# Antibody side-chain replacements against a PTS IIA subunit

A lone histidine, set in a strand among hydrophobic side chains, marks the site examined here on the PTS sugar transporter subunit IIA of Aerococcus. The binder was an antibody Fv. All structures were modelled, and computation rather than measurement decided whether each replacement strengthened, weakened or maintained binding.

Target sequence: MNPSFEGLVSYYPIESVKDRFTVYEKFEKVCQKHQIIDKDYRLSNEFLKREEAGDIEIAPGVVMPHWKDSKILESKIIISPLRPSLAKWNEEIDEVVLVIAVIIKENENETTLKQIISFIQALAKEDFINQLLNGEDFEK

Starting antibody: VH: QVQLQESGAEVMKPGASVKISCKATGYTLDMHLLEWVKQRPGHGLEWIGEILAGFSYTYYNEKFKGKATFTADTSSNTAYMQLSSLTSEDSAVYYCARFTFLANYWGQGTTLTVSS VL: DIELTQSPATLSVTPGDSVSLSCRASQSVGSDLHWYQQKSHESPRLLIKYASKSASGIPSRFSGSGSGTDFTLSINSVETEDFGMYFCQQIDSSPFTFGGGTKLEIK

Here is the predicted structure of the unmutated complex.
């Protein structure tokens, strides 16, 4: 799967993963490939650290790992349905069907910040969560 | 494990200002919206507005513009609401809250009494 | 702003009765409507999320229905612990307004 990374939001279905570590490693690799982060930057480790700081589940079966760092070169939101779902994410979160990775550049410009804020606000709406779960209405 | 702890009750004179705090534990304020809600005795609930601290984003219900000001300190994971130019109509219980798709979390409420 | 009108303002009932509380929105909010219970000196308690979905730990006698502009909270066989205030809230668009509330009194 070759998702478009030309903008803030990218659709990136993930197939047949065994655990969340593999999911985070796939995010790291795709971000390195598209120059969102340097090839030496271990984004997967930062997502794992974020889990220790608190809750990432935002809807039943939907998790939102997120990280903000000065070493992030471009902000990105990655929408990744898991096919099949993971039956167990970690000790506190069971089945996960959708992962939304939010990767934030420090000192981001105002236009991009407004887009990120709008996306976060939309996550409170059931219709939007359902659209993300079904993979509907994403531009190619 | 998510908890919101507000500051204690306040008694204030008309014309004064007050600052109510809301300390979050079990999650971080930087990328999660925090809501402020007013409840007058015998009245319904009024949404005052929201803050997204990591983005310096605030939004105020038009009824509360000029009355309420939101700030936050992400290093202490604490949000603040300042109410200015207090009147008896500001006497109320004030809640901070986090509304998510999964669950809603509410502070215990801060009672503000404005009396001469 | 989306106005939420709750009716009736007060309901006096005998334990065992079944009741319905109404919330009407001034424009469509889809399913983005929550119901809360609030007892004296307590924070609001989420009962029904997204119009019809029970919150965790809520007794089955509470149910919600509706979409768009007309919403109903139903309580089958009211118990003495159910008296208090009931509020609806829309979360479709800012400002996220609440209804004026319905007071449920046990007669």
């Amino acid at each position: 799967m070759n998702p478009s990374f030309e903008g803030l939001v990218s659709y990136y279905p993930i197939e047949s993963v065994k655990d969340r570590f593999t999911v985070y490693e796939k995010f790291e690799k795709v971000c390195q490939k598209h120059q969102i982060i340097d090839k030496d930057y271990r984004l997967s480790n930062e997502f794992l650290k974020r889990e220790e700081a608190g809750d990432i589940e935002i809807a039943p079966g939907v998790v939102m790992p997120h990280w903000k760092d000065s070493k992030i070169l471009e902000s990105k939101i990655i929408i990744s349905p898991l096919r099949p779902s993971l039956a167990k994410w970690n000790e506190e979160i069971d089945e996960v069907v959708l992962v939304i990775a939010v990767i934030i550049k420090e000192n981001e410009n105002e236009t991009t910040l407004k887009q990120i804020i709008s996306f976060i606000q939309a996550l409170a709406k059931e219709d939007f969560i359902n659209q993300l779960l079904n993979g509907e209405d994403f531009e190619k | 494990q998510v908890q919101l702890q507000e500051s204690g009750a306040e008694v204030m004179k008309p014309g004064a200002s007050v600052k109510i705090s809301c300390k979050a534990t079990g999650y971080t304020l930087d990328m999660h919206l925090l809501e402020w809600v007013k409840q007058r005795p015998g009245h319904g609930l009024e949404w005052i507005g929201e803050i997204l601290a990591g983005f310096s984003y605030t939004y105020y219900n038009e009824k509360f513009k000029g009355k309420a000001t939101f700030t936050a300190d992400t290093s202490s994971n604490t949000a603040y609401m300042q109410l200015s130019s207090l009147t008896s109509e500001d006497s109320a219980v004030y809640y901070c809250a986090r509304f998510t798709f999964l669950a809603n979390y509410w502070g215990q409420g801060t009672t503000l009494t404005v009396s001469s | 702003d989306i106005e939420l009108t709750q009716s009736p303002a007060t309901l006096s009932v005998t334990p065992g009765d079944s009741v319905s509380l109404s919330c009407r929105a001034s424009q469509s909010v889809g399913s983005d409507l929550h119901w809360y219970q609030q007892k004296s000196h307590e924070s609001p308690r989420l009962l029904i999320k997204y119009a019809s979905k029970s919150a965790s730990g809520i007794p089955s006698r509470f149910s919600g229905s509706g979409s768009g502009t007309d919403f109903t909270l139903s309580i089958n066989s009211v118990e003495t612990e159910d008296f208090g205030m009931y509020f609806c809230q829309q979360i479709d668009s800012s400002p996220f307004t609440f209804g004026g509330g319905t007071k449920l009194e046990i007669k």

The prefixes H: and L: denote the antibody's heavy and light chains, and unprefixed residues belong to the target. Numbering runs sequentially along each chain rather than following an antibody scheme.

In the starting model, CDR-H1 met the histidine, H66, and CDR-H2 lay along the helix bearing L113, I117, I120 and Q121. CDR-H3 covered the loop from E57 to P60, and the light chain faced A124, K125 and E126. Each design was built from and compared with the running best, initially the starting antibody.

## 1. L:D32->Y

L:D32->Y was predicted to leave binding essentially unchanged and was not retained. The aspartate in CDR-L1 had only grazed K125 and E126, whereas the longer tyrosine rested against K125 and D127 and formed a hydrogen bond with the latter. Elsewhere, H:M31 lost contact with I104, which may have offset the gain.

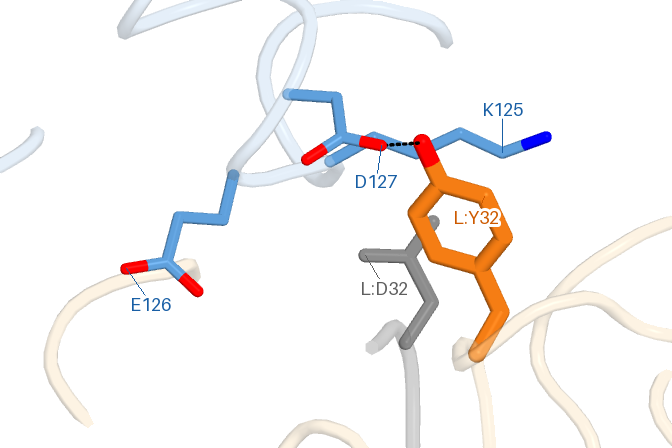
L:D32->Y beside K125, E126 and D127, with the old side chain gray, the new one orange and target residues blue. Each close-up shows one of several predicted models, with close polar atoms joined by dashes; the text goes by what most predictions agree on, which may be fewer bonds.

## 2. H:F101->W

With H:F101->W, predicted binding stayed about level, so the running best stood. Both aromatic side chains at this CDR-H3 position lay against A59, P60 and E126. The larger indole was accommodated but found no new partner, suggesting that extra ring surface had little to offer here.

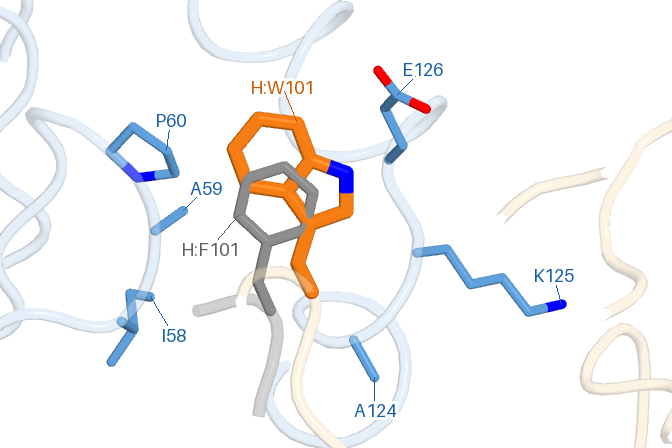
H:F101->W with I58, A59, P60, A124, K125 and E126.

## 3. L:D92->Q

Little change in binding was predicted for L:D92->Q, and it was set aside. The CDR-L3 aspartate had been joined to K125 by a backbone hydrogen bond, while the glutamine made only marginal contact with that lysine. In CDR-L2, L:K53 gained packing against E126. The lost bond was apparently either minor or compensated.

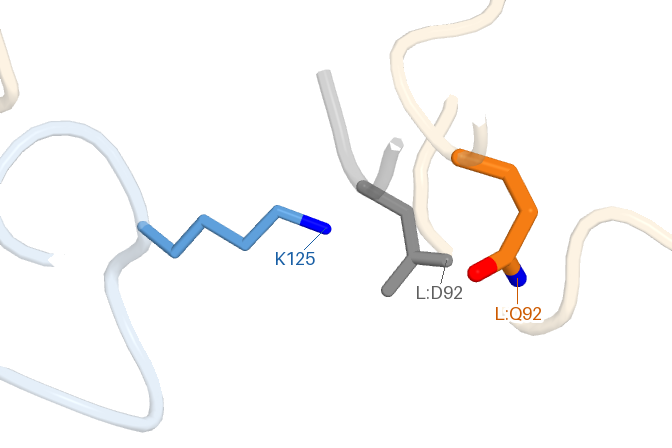
L:D92->Q next to K125.

## 4. H:L33->I

H:L33->I was predicted to diminish binding and was dropped. The CDR-H1 leucine had rested against Q121, but the isoleucine variant could not be placed reliably on the target, so its contacts remained unknown. Isoleucine branches closer to the backbone and might have disturbed the loop, although the model could not establish this.

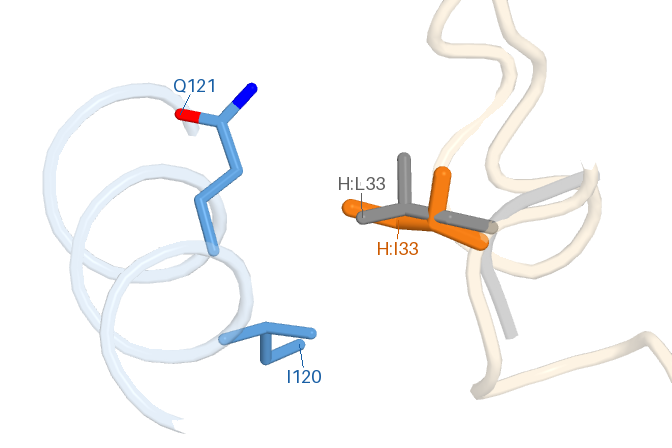
H:L33->I with I120 and Q121.

## 5. H:H32->F

A boost in binding was predicted for H:H32->F, which became the running best. The CDR-H1 histidine had sat at the fringe of R50, D55 and H66. Phenylalanine settled against I58, M64 and H66, plausibly because a nonpolar ring suited the isoleucine and methionine. The gain may not have been purely local, since L:S31 also acquired a hydrogen bond to E126, while H:L52 lost contact with I117.

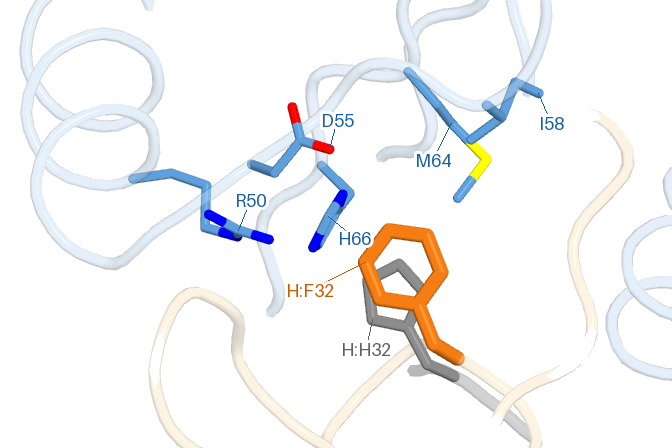
H:H32->F among R50, D55, I58, M64 and H66.

## 6. H:T28->I

H:T28->I was predicted to boost binding and was carried forward. Threonine at this CDR-H1 position had formed a hydrogen bond with R50 and touched A53. Isoleucine gave up the bond and lay against both helical residues, and nearby H:D30 gained a hydrogen bond to H66. Arginine has a long aliphatic stem, so nonpolar contact with it, together with the new bond from H:D30, could have outweighed the lost hydroxyl.

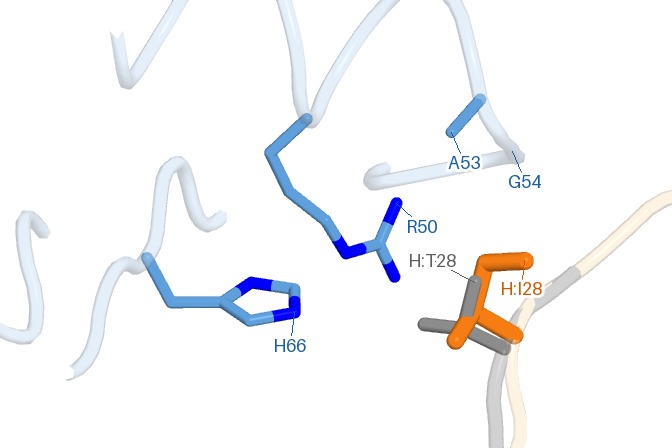
H:T28->I beside R50, A53, G54 and H66.

## 7. H:I28->L + H:Y57->L + L:S31->I

Together, H:I28->L + H:Y57->L + L:S31->I were predicted to diminish binding, and none was kept. H:L28 preserved the contacts with R50 and A53. In CDR-H2, H:L57 still touched I117 and reached L113, but lacked the tyrosine's hydrogen bond to Q121. In CDR-L1, L:I31 lost the serine's bond to E126 and found no lasting partner.

H:L33 gained contact with I120, while H:F55 lost it and H:F32 left M64. Removing hydroxyl groups that had served polar partners was a plausible cost, but the effect could not be assigned to any one replacement.

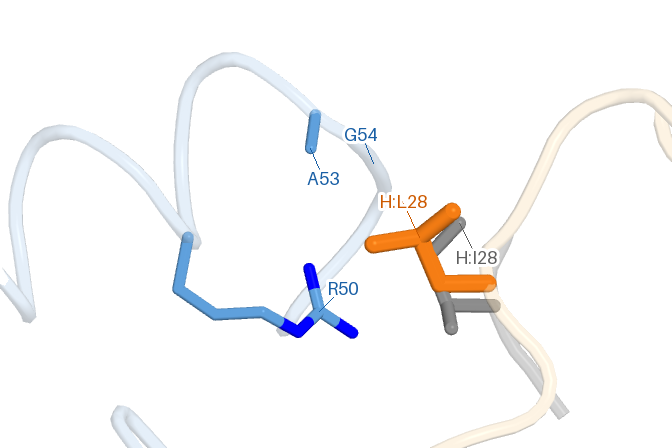
H:I28->L with R50, A53 and G54.

## 8. H:M31->L

The models indicated that H:M31->L would diminish binding, so methionine stayed. Leucine touched H66 and I104 just as methionine had, and the differences lay elsewhere. H:F55 lost I120, H:F101 lost I129, and the bond between L:S31 and E126 disappeared. New contact between H:L33 and I120 and a salt bridge from H:R98 to D55 did not make up the deficit. The flexible, unbranched methionine may have fitted this CDR-H1 position in a way that let the other loops seat better.

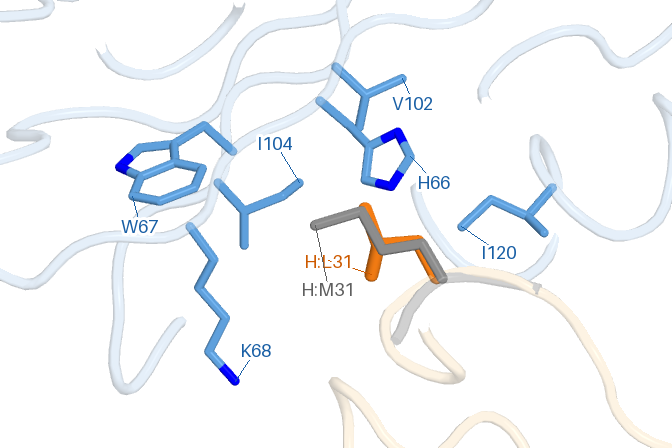
H:M31->L amid H66, W67, K68, V102, I104 and I120.

## 9. L:Y50->E + L:I91->D + L:D92->P

The combination L:Y50->E + L:I91->D + L:D92->P was predicted to diminish binding and was discarded. The CDR-L2 tyrosine had lain against E126 and formed a hydrogen bond with the backbone of A124. Glutamate lost both interactions and brought a negative charge close to D127. In CDR-L3, L:D91 formed a salt bridge with K125, which the isoleucine had only brushed, while L:P92 lost the backbone bond to that lysine.

L:D32 also paired with K125, and L:S31 lost its bond to E126. Repulsion on this largely acidic edge may have outweighed the new salt bridges, although the replacements were not tested separately.

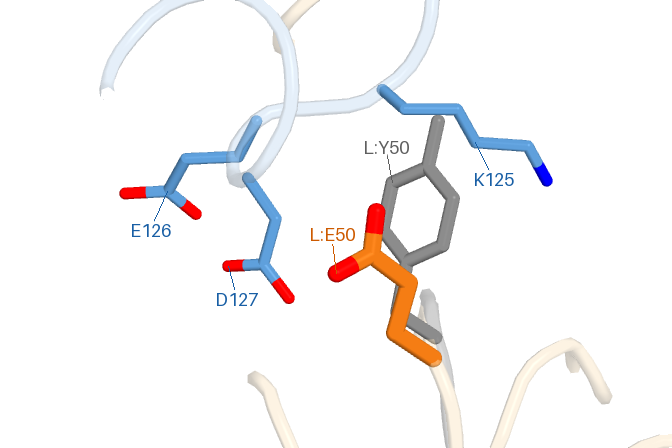
L:Y50->E near K125, E126 and D127, with the old binder laid onto the new pose.

## 10. H:F55->V

H:F55->V was predicted to boost binding, giving a new running best. The CDR-H2 phenylalanine had spanned I104, L113, I116, I117 and I120, whereas valine touched only L113 and I117. Meanwhile, H:M31 and H:L33 both gained contact with I120. The large ring may have crowded this hydrophobic patch, with the compact valine allowing CDR-H1 to close against the helix. A long list of partners had not meant that the side chain was the best fit.

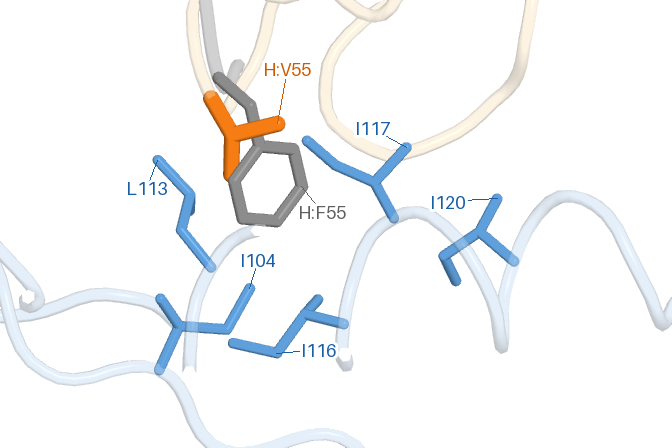
H:F55->V against I104, L113, I116, I117 and I120.

## 11. H:Y27->E

Binding was expected to diminish with H:Y27->E, which was not adopted. The CDR-H1 tyrosine had only skirted G54 and D55, and glutamate made no persistent contact with the target. The contacts therefore explained little. The ring may have supported the loop's shape, or an acid may have been unwelcome near D55.

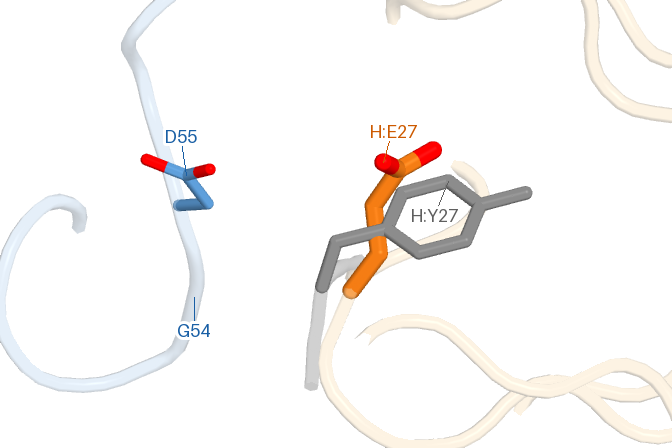
H:Y27->E near G54 and D55.

## 12. H:F101->L + L:D32->Y + L:Y50->P

H:F101->L + L:D32->Y + L:Y50->P was predicted to boost binding, and all three replacements entered the running best. H:L101 kept contact with A59 and E126, gave up P60 and I129, and reached A124. L:Y32 rested against K125 and formed a hydrogen bond with D127, where the aspartate had made only glancing contacts. L:P50 abandoned the tyrosine's interactions with A124 and E126 and made no stable ones of its own.

Elsewhere, H:D30 gained packing against H66, and L:S31 lost its bond to E126. Smaller side chains at H:101 and L:50 may have let this edge seat differently. L:D32->Y alone had been neutral on an earlier background, and no single replacement could be credited.

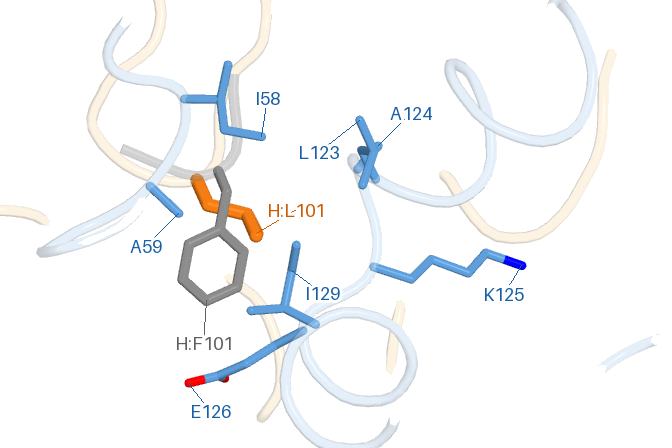
H:F101->L with I58, A59, L123, A124, K125, E126 and I129.

## 13. H:F32->H

The reversion H:F32->H was predicted to leave binding much as it was, and phenylalanine was kept. Histidine lost the contacts with I58 and M64 but stayed against H66 and formed a hydrogen bond with R50. It was thus better engaged than the histidine replaced in design 5, which suggested that the advantage of phenylalanine depended on the surrounding residues.

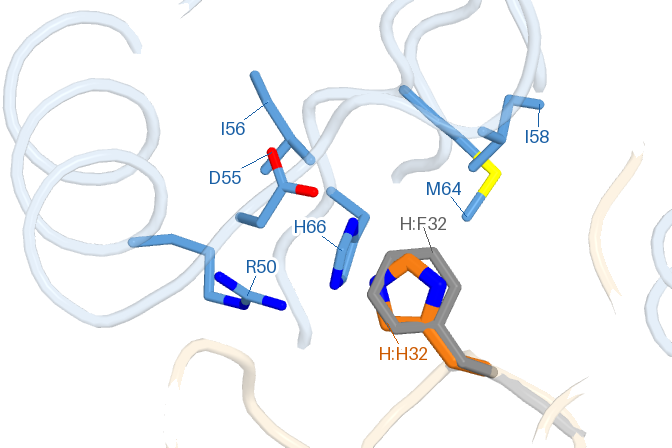
H:F32->H among R50, D55, I56, I58, M64 and H66.

## 14. H:Y27->F + H:L52->Y + H:L102->G

H:Y27->F + H:L52->Y + H:L102->G was predicted to diminish binding severely, and the running best stood. H:F27, like the tyrosine, remained peripheral, near A53, G54 and D55. In CDR-H2, H:Y52 kept the leucine's contact with I120 and added I117. In CDR-H3, glycine removed a side chain that had covered E57, I58, A59 and P60.

H:T100 came against I58 and H:R98 paired with D55, but H:D30 lost its salt bridge to R50 and both its hydrogen bond and packing with H66. Losing H:L102 was a likely contributor, although bulk at H:52 could also have displaced CDR-H1, and neither was isolated.

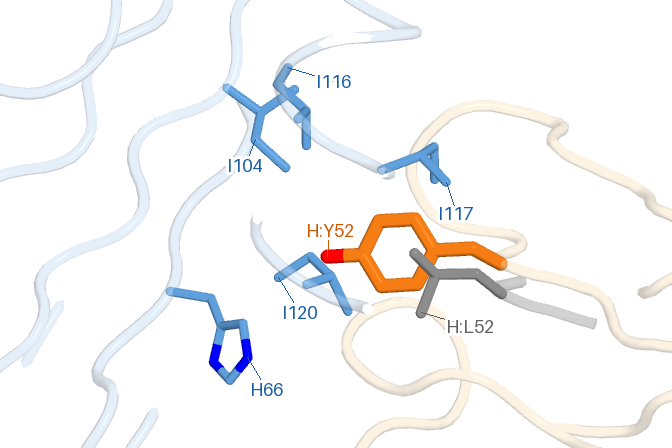
H:L52->Y with H66, I104, I116, I117 and I120.

## The resulting antibody

Design 12 was the best overall, with a confidently modelled interface and far better predicted binding than the start. It carried H:T28->I + H:H32->F + H:F55->V + H:F101->L + L:D32->Y + L:Y50->P.

Final antibody: VH: QVQLQESGAEVMKPGASVKISCKATGYILDMFLLEWVKQRPGHGLEWIGEILAGVSYTYYNEKFKGKATFTADTSSNTAYMQLSSLTSEDSAVYYCARFTLLANYWGQGTTLTVSS VL: DIELTQSPATLSVTPGDSVSLSCRASQSVGSYLHWYQQKSHESPRLLIKPASKSASGIPSRFSGSGSGTDFTLSINSVETEDFGMYFCQQIDSSPFTFGGGTKLEIK

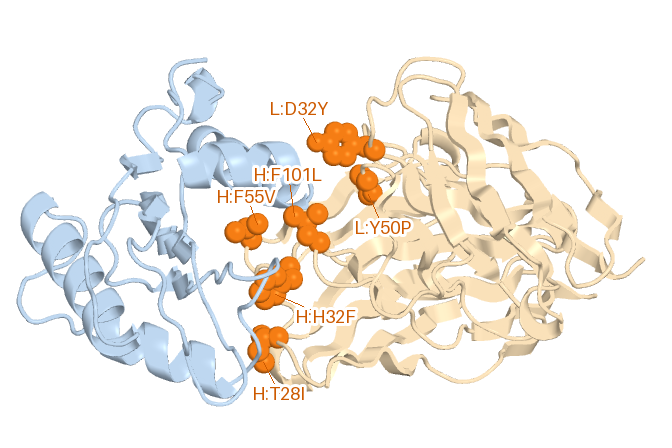
The whole final complex, with the target pale blue, the binder pale orange and side chains that differ from the start as orange spheres.

## What the predictions favored

Around H66, the predictions favored a largely nonpolar CDR-H1: isoleucine at H:28 against R50 and A53, methionine at H:31 reaching I104 and I120, and leucine at H:33 beside I120 and Q121. H:32 accepted phenylalanine or, in the final background, histidine. H:D30 supplied a polar link to R50 and H66.

Along the helix, valine was preferred to phenylalanine at H:55. The best model also retained H:L52 against I120, hydrogen bonds from H:E50 and H:Y57 to Q121, and a backbone bond from H:G54 to K68. Leucines at H:101 and H:102 covered A124 and the E57 to P60 loop. On the charged edge, L:K53 paired with E126, L:D92 with K125, and L:Y32 with D127.

The predictions argued against glutamate at H:27, leucine at H:31 and, less certainly, isoleucine at H:33. Evidence from combined replacements also cautioned against placing an acid near D127, removing the bond from H:Y57 to Q121, or stripping the side chain from H:102. Overall, the models favored well-fitted hydrophobic side chains over sheer bulk, bordered by polar groups matched to the target's charges.